Target, the bacterial tRNA threonylcarbamoyladenosine biosynthesis protein TsaE: MSSEGNITVIESFSADDTHALGVTLGQQAKPGDVCTLVGDLGVGKTVLTQGIAEGLGITEPINSPTFTIVQVYEEGRLPFYHFDVYRIGDIEEMDEIGYEDYFYGDGLTMIEWANLIEEILPKKRKEITIEKDLEKGFDYRKITIKEVL

Starting minibinder: QNYSPAIRRIVRDFIDDFYDFLIDNGEYDAAEELLRLKERLERDDPRFEARMYAFLDRHEDLHDDYRIWFRNQ

The predicted pose of the binder on its target:
Amino acid sequence: MSSEGNITVIESFSADDTHALGVTLGQQAKPGDVCTLVGDLGVGKTVLTQGIAEGLGITEPINSPTFTIVQVYEEGRLPFYHFDVYRIGDIEEMDEIGYEDYFYGDGLTMIEWANLIEEILPKKRKEITIEKDLEKGFDYRKITIKEVL
Amino acid sequence: QNYSPAIRRIVRDFIDDFYDFLIDNGEYDAAEELLRLKERLERDDPRFEARMYAFLDRHEDLHDDYRIWFRNQ
């Protein structure tokens, strides 16, 4: 059973704003933190993720692991475990990957398409949603951070 | 390459499914290219991952179509 904590809404008006939020999140990340990231293609998930990696001190390029499911980055002050679970067809595949070593490990875990594996997500996590709103401009993004406890 | 047995199987299964999708949609040149990438995977070619991402970038529309198809099974 999980409970919801605070909900924070952040408005971004440029890729630089989104990236800066990422840097802040990476700088604030603690061992064992789990974040889920939701948003359509092109919404800014990569920009946010690159910011997070920069905040952790990672200088190598960040790419969503669209066919490898998980990519590990150990360059920064915490291990960064980046998951893209879009290709997971059977939840038992996550067990075979050994997801528990990442979700309950000492790094920052970021999970794209996490709704596909809802039943195994840690109760304590942050859910980050990035949305466009064309009425507020082409570059506008509404970024919602929901703490799940 | 350093894929665990589970990840290697997942990657191989992706390639096989995508190959069948490409064949079913008449994309024979892309399918042949993908088979050559599978050979790199099976021989642990250290360039496999980079070449696979480059392939997916060059065929972004086909990859997007496959992803939609995969979820609508």
């Amino acid at each position: 059973m999980s409970s919801e904590g605070n909900i924070t809404v952040i408005e971004s008006f440029s890729a630089d704003d989104t990236h800066a939020l990422g840097v802040t999140l990476g700088q604030q990340a603690k061992p064992g933190d789990v974040c889920t990231l939701v948003g359509d293609l092109g919404v800014g998930k990569t920009v946010l993720t690159q910011g997070i990696a920069e905040g952790l001190g990672i200088t190598e390029p960040i790419n969503s692991p669209t066919f490898t499911i998980v990519q590990v980055y150990e360059e920064g002050r915490l291990p960064f475990y980046h998951f893209d679970v879009y290709r997971i067809g059977d939840i038992e595949e996550m067990d075979e990957i050994g997801y528990e070593d990442y979700f309950y490990g000492d790094g920052l875990t970021m999970i794209e398409w996490a709704n596909l594996i809802e039943e195994i997500l840690p109760k304590k996590r942050k859910e980050i949603t990035i949305e466009k709103d064309l009425e507020k401009g082409f570059d506008y993004r509404k970024i919602t951070i929901k703490e799940v406890l | 390459q350093n894929y665990s047995p589970a990840i290697r199987r997942i990657v191989r299964d992706f390639i096989d499914d995508f190959y069948d999708f490409l064949i079913d949609n008449g994309e024979y040149d892309a399918a042949e290219e993908l088979l050559r990438l599978k050979e790199r995977l099976e021989r642990d070619d250290p360039r496999f991952e980079a070449r696979m991402y480059a392939f997916l970038d060059r065929h972004e529309d086909l990859h997007d179509d496959y992803r939609i198809w995969f979820r609508n099974q």

The site lay mostly on target loops, around Phe67, Thr68 and Ile69 and around Tyr86 and Arg87, with Glu96 and Ile97 on a helix. The binder faced it mainly with helices 1, 3 and 4. All structures and outcomes here were computed, not measured.

## Mutant 1

Phe14His with Arg67Tyr was predicted to impair binding greatly. Binder Phe14 had rested against target Phe67 and Arg87, while binder Arg67 had packed against target Tyr86 and made a backbone hydrogen bond to it. The mutant could not be placed reliably, leaving its contacts unknown.

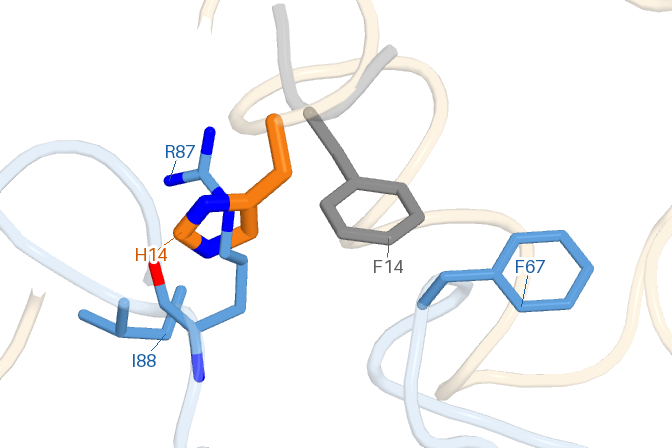
Phe14His overlaid on the earlier pose near target Phe67, Arg87 and Ile88, with the old side chain gray, the new orange and target residues blue. These views use one predicted model apiece and draw its polar contacts as dashes; the text follows the consensus of the predictions, so the two can differ.

## Mutant 2

Arg9Asn with Tyr66Ile was far inferior by the score, and its pose was uncertain. Short, neutral asparagine could not reproduce binder Arg9's salt bridge to target Glu96, nor isoleucine's side chain binder Tyr66's hydrogen bond to target Arg87.

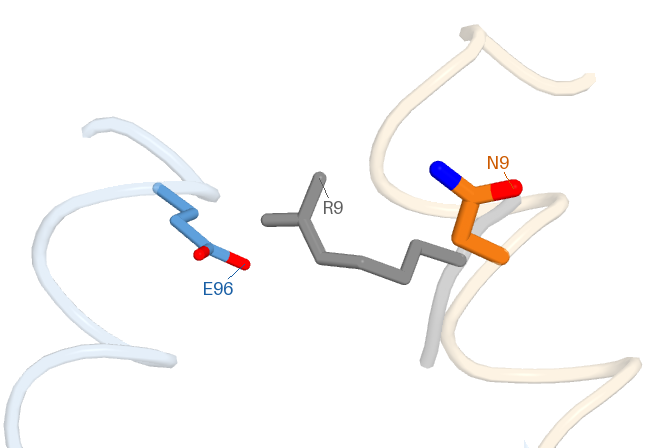
Arg9Asn beside target Glu96.

## Mutant 3

Ile7Leu with Phe70Ser was predicted to impair binding. No dependable pose emerged. Binder Ile7 had touched target Ile97, and binder Phe70 had covered target Arg87; losing that ring was the more drastic chemical change.

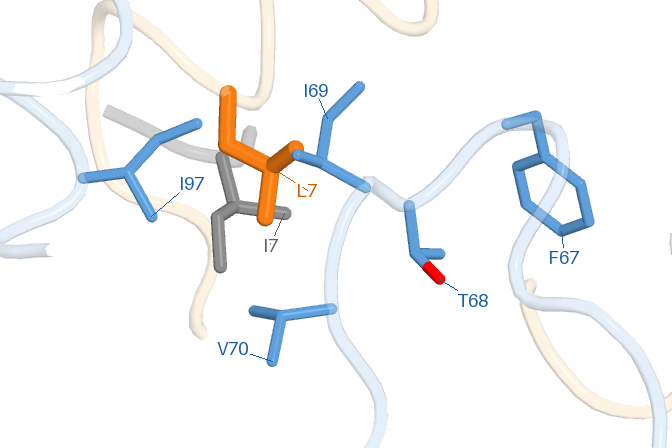
Ile7Leu near target Phe67, Thr68, Ile69 and Ile97.

## Mutant 4

By the score, Arg9Lys with Phe14Gln was inferior. Lysine kept the positive charge facing target Glu96, but glutamine offered target Phe67 no ring. Without a trustworthy pose, neither effect could be confirmed.

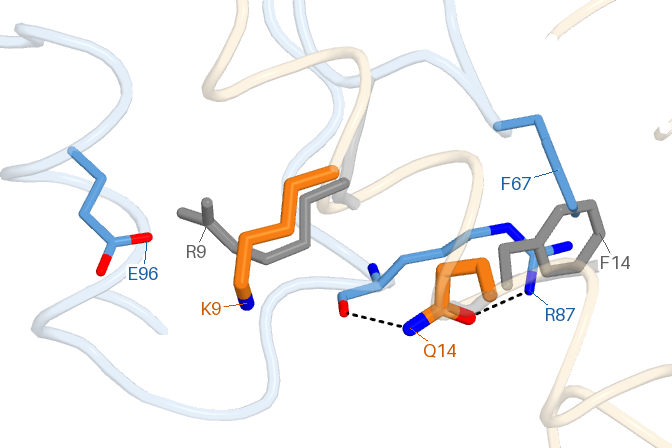
Phe14Gln and Arg9Lys with target Phe67, Arg87 and Glu96.

## Mutant 5

Tyr3Phe with Ala6Glu was also inferior by the score, with no settled pose. Binder Tyr3 had leaned on target Thr68 from a loop. Binder Ala6 had sat against target Glu96, which might repel a glutamate.

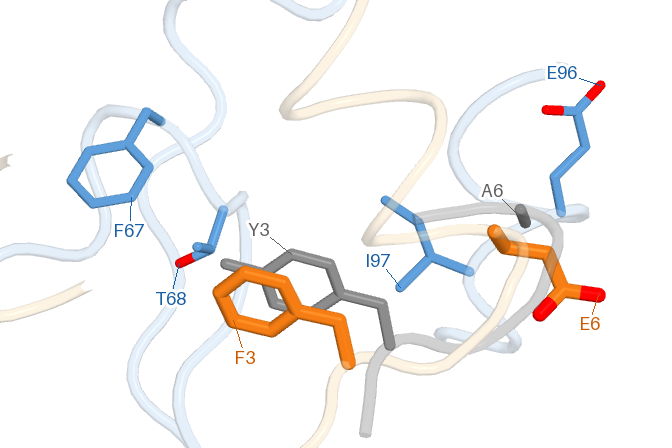
Tyr3Phe and Ala6Glu near target Thr68, Glu96 and Ile97.

## Mutant 6

For Phe14Leu with Arg71Trp, predicted binding was severely impaired and the placement doubtful. Binder Arg71 had hydrogen-bonded to the backbone of target Tyr86 and Ile88 and packed against target Tyr86 and Leu116. Rigid tryptophan may have fitted poorly there, or the lost ring at binder position 14 may have mattered more.

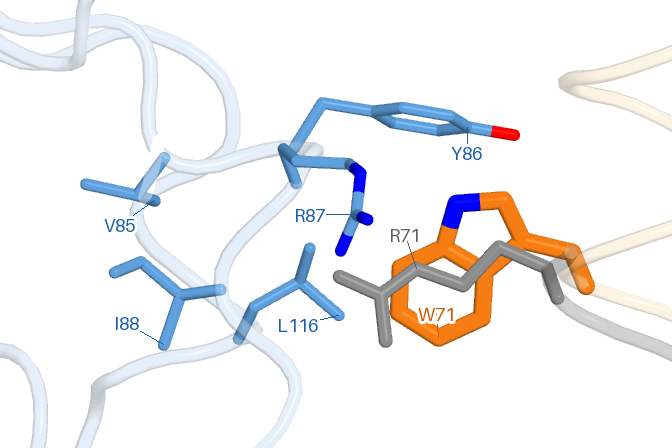
Arg71Trp overlaid on the earlier pose near target Tyr86, Ile88 and Leu116.

## Mutant 7

Phe70Trp with Arg71Leu was far superior by the score and became the best design so far. In helix 4, Trp70 kept the contact with target Arg87, added packing against target Tyr86 and hydrogen-bonded to its backbone. Leu71 gave up arginine's hydrogen bonds and nestled against target Tyr86 and Trp113.

Binder His63 also reached target Thr66, while binder Ile10 left target Ile97 and binder Arg67 lost its backbone bond. Broader nonpolar cover of the target's aromatic patch plausibly outweighed these losses, though neither edit was tested alone.

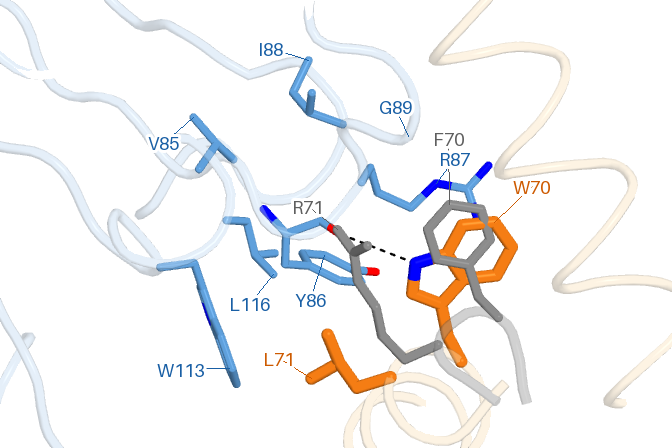
Arg71Leu and Phe70Trp with target Tyr86, Arg87, Trp113 and Leu116.

## Mutant 8

Ile10Phe with Tyr66Phe was predicted to impair binding sharply and gave no reliable pose. Binder Ile10, in helix 1, had fitted against target Ile69 and Glu93, where a ring may have been too bulky. Binder Phe66 lacked the hydroxyl for bonding to target Arg87.

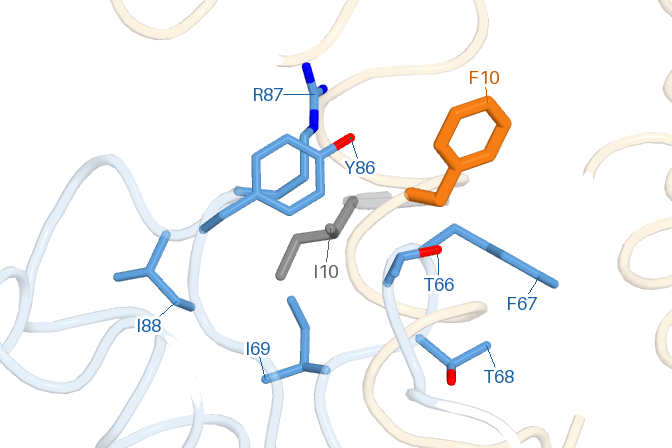
Ile10Phe overlaid on the earlier pose near target Phe67, Ile69 and Arg87.

## Mutant 9

Ser4Thr with Tyr66Phe was predicted to improve binding, and both edits were kept. Binder loop position 4 made no lasting contact before or after, and Phe66 only grazed target Tyr86 and Arg87. Binder Asp13 gained a backbone hydrogen bond to target Arg87, binder Asp17 packed against that arginine, and binder Ile10 regained target Ile97, although binder Phe48 left target Phe67.

The tyrosine's hydrogen bond thus seemed dispensable, making Ile10Phe the likelier problem in mutant 8.

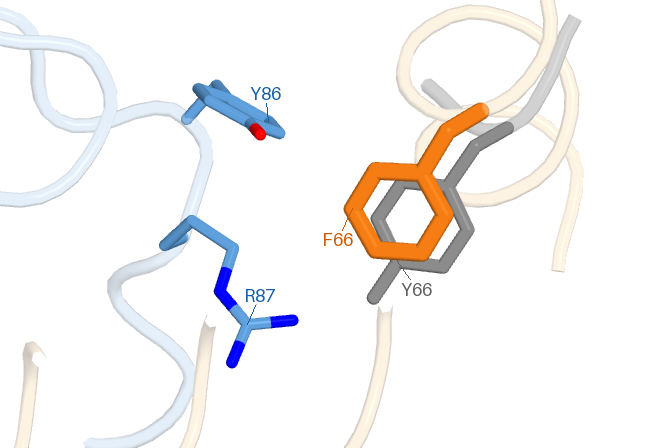
Tyr66Phe beside target Tyr86 and Arg87.

## Mutant 10

Phe14Ser with Glu49Leu proved far inferior by the score. Binder Ser14 still touched target Phe67 and Arg87, even hydrogen-bonding to the latter. In helix 3, Glu49 had packed against target Phe67, whereas Leu49 merely brushed target Thr68. Binder Phe18 gained contact with target Phe67, but binder Tyr3, Ile10 and Val11 lost packing. A new hydrogen bond apparently could not make up for this reshuffled nonpolar surface.

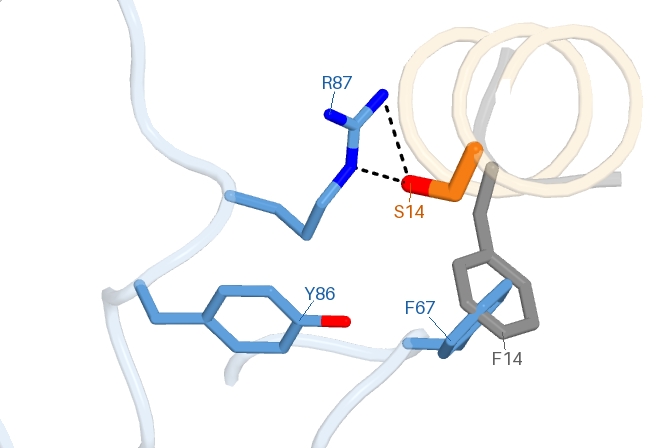
Phe14Ser with target Phe67, Tyr86 and Arg87.

## Mutant 11

Predicted binding was badly impaired by Ile10Asp with Asp64Gly, and the pose was unresolved. Aspartate put a charge where binder Ile10 had met target Ile69 and Ile97. Glycine removed the binder side chain touching target Leu41 and may have loosened helix 4.

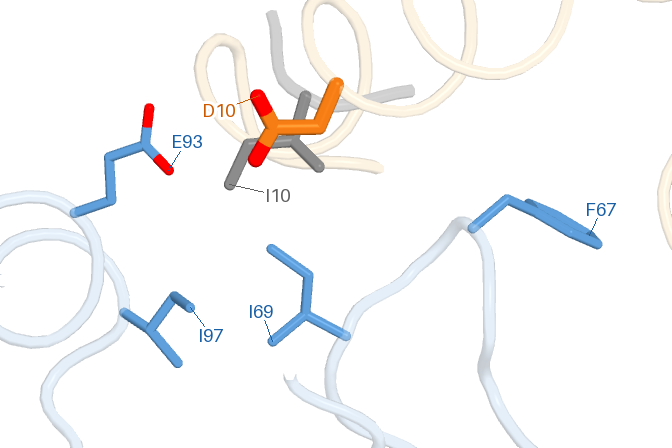
Ile10Asp near target Ile69, Glu93 and Ile97.

## Mutant 12

Asp13Gly with Phe14His was far inferior by the score and could not be positioned with confidence. Binder Asp13 had made a backbone hydrogen bond to target Arg87. Glycine could have destabilized helix 1, while histidine offered target Phe67 a smaller, more polar ring.

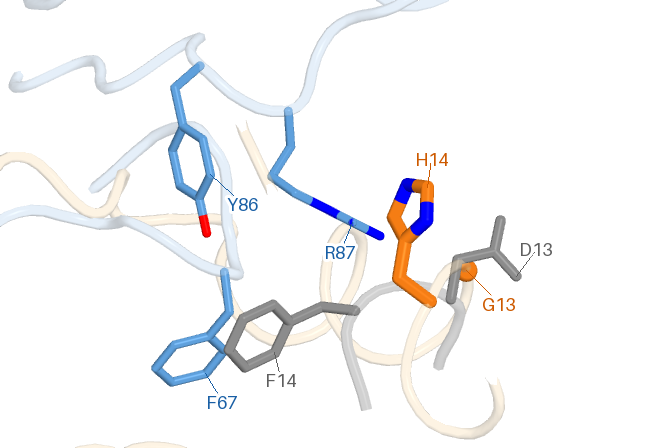
Phe14His and Asp13Gly overlaid on the earlier pose near target Phe67, Tyr86 and Arg87.

## Mutant 13

Phe14Leu with Leu71Gln was predicted to impair binding heavily. The pose was unreliable, but leucine lacked the flat face that had met target Phe67 and Arg87, and glutamine brought polarity to the contact with target Tyr86 and Trp113.

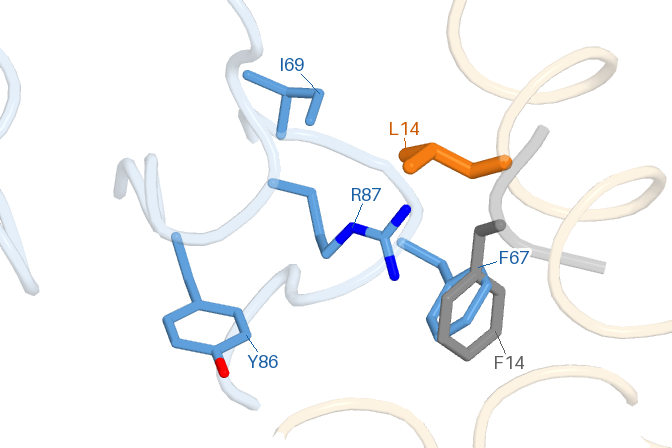
Phe14Leu near target Phe67, Ile69, Tyr86 and Arg87.

## Mutant 14

The score rated Tyr3Met with Arg67Lys far inferior. Binder Met3 let go of target Thr68, and binder Lys67 kept target Tyr86 but lost target Leu41. Binder Val11 also left target Thr68, while binder Tyr53 gained a hydrogen bond to it. Flexible chains may have packed less well than the flat groups they replaced.

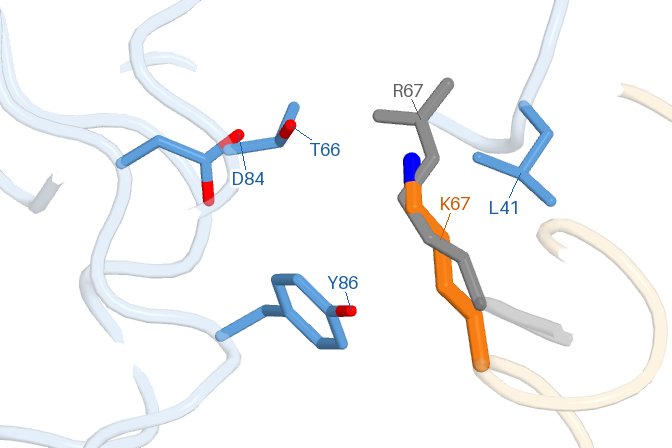
Arg67Lys with target Leu41, Thr66, Asp84 and Tyr86.

## Mutant 15

Ile10Leu with His59Tyr was superior by the score and became the best design so far. Binder Leu10 met target Ile69 and Ile97 just as isoleucine had, and binder loop position 59 still made no persistent contact. Binder Phe48 returned to target Phe67. Leucine's greater preference for helices might have helped, but the contacts explained little.

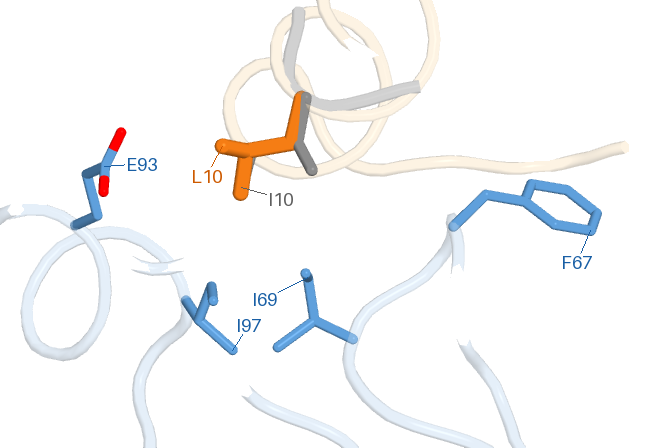
Ile10Leu near target Phe67, Ile69 and Ile97.

## Mutant 16

Phe48Tyr with Phe66Val was predicted to impair binding greatly, leaving no credible pose. A hydroxyl was added to the binder ring that had met target Phe67. Binder Phe66 had only skimmed the target, but valine might have supported helix 4 less well.

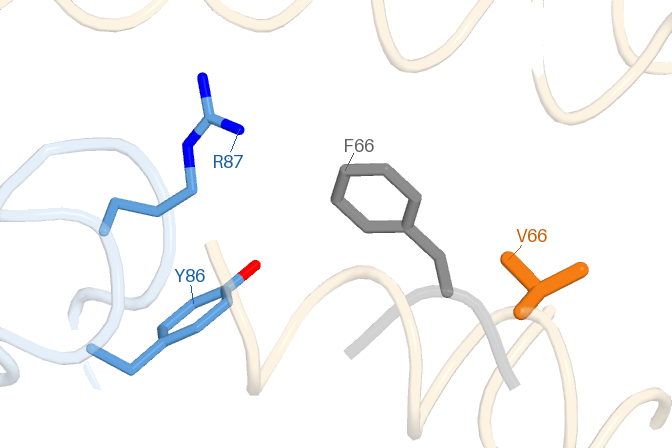
Phe66Val overlaid on the earlier pose beside target Tyr86 and Arg87.

## Mutant 17

Phe14Lys with Trp70Ile was far inferior by the score, its placement uncertain. Both binder rings had lain against target Arg87, and the lysine may also have repelled it.

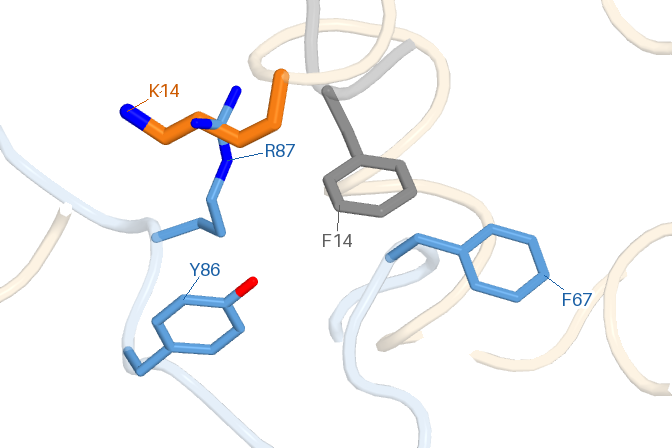
Phe14Lys overlaid on the earlier pose near target Phe67, Tyr86 and Arg87.

## Mutant 18

Trp70Gln with Leu71Ile was predicted to impair binding severely and yielded no firm pose. Glutamine offered target Tyr86 and Arg87 much less surface than tryptophan, and isoleucine's branching may have suited target Trp113 less well.

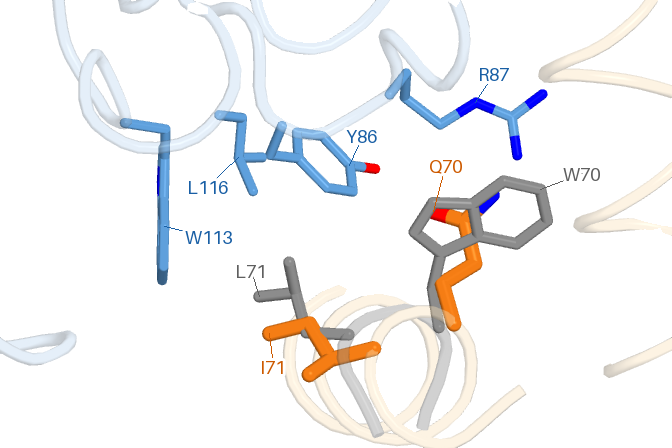
Leu71Ile and Trp70Gln overlaid on the earlier pose near target Tyr86, Arg87 and Trp113.

## What the predictions favor

Mutant 15 was the best overall, far superior to the start by the score and with a confidently modelled interface. It carried Ser4Thr, Ile10Leu, His59Tyr, Tyr66Phe, Phe70Trp and Arg71Leu.

Final sequence: QNYTPAIRRLVRDFIDDFYDFLIDNGEYDAAEELLRLKERLERDDPRFEARMYAFLDRYEDLHDDFRIWWLNQ

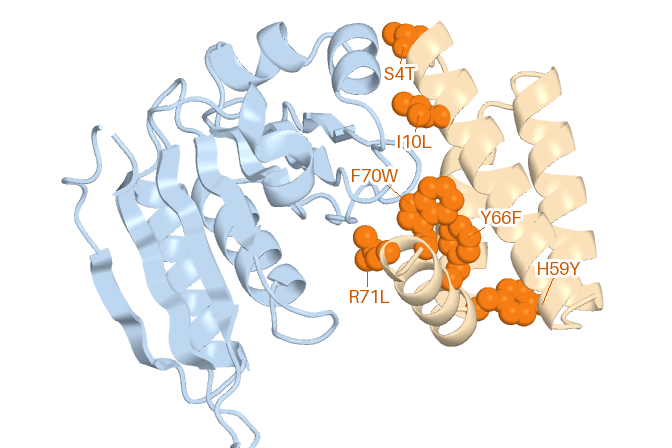
The final complex, target pale blue and binder pale orange, with side chains that differ from the start as orange spheres.

Because edits came in pairs, single-position preferences remain inferences. The predictions favor a nonpolar cradle for target Phe67, built from binder Val11, Phe14, Phe48, Met52, Tyr53 and Leu56. Every mutant that replaced Phe14 was inferior by the score. Target Tyr86, Arg87 and Trp113 appear best served by a large aromatic at binder position 70 and leucine at 71, with binder Arg67 alongside. Target Ile69 and Ile97 suit a medium aliphatic side chain at binder position 10.

Around these, the predictions favor keeping binder Tyr3 against target Thr68, and the salt bridges from binder Arg9 to target Glu96 and binder Asp17 to target Arg87. They argue against removing the rings at binder positions 14, 66 and 70, adding bulk or charge at 10, introducing glycine into the contacting helices, and placing like charges opposite target Glu96 or Arg87.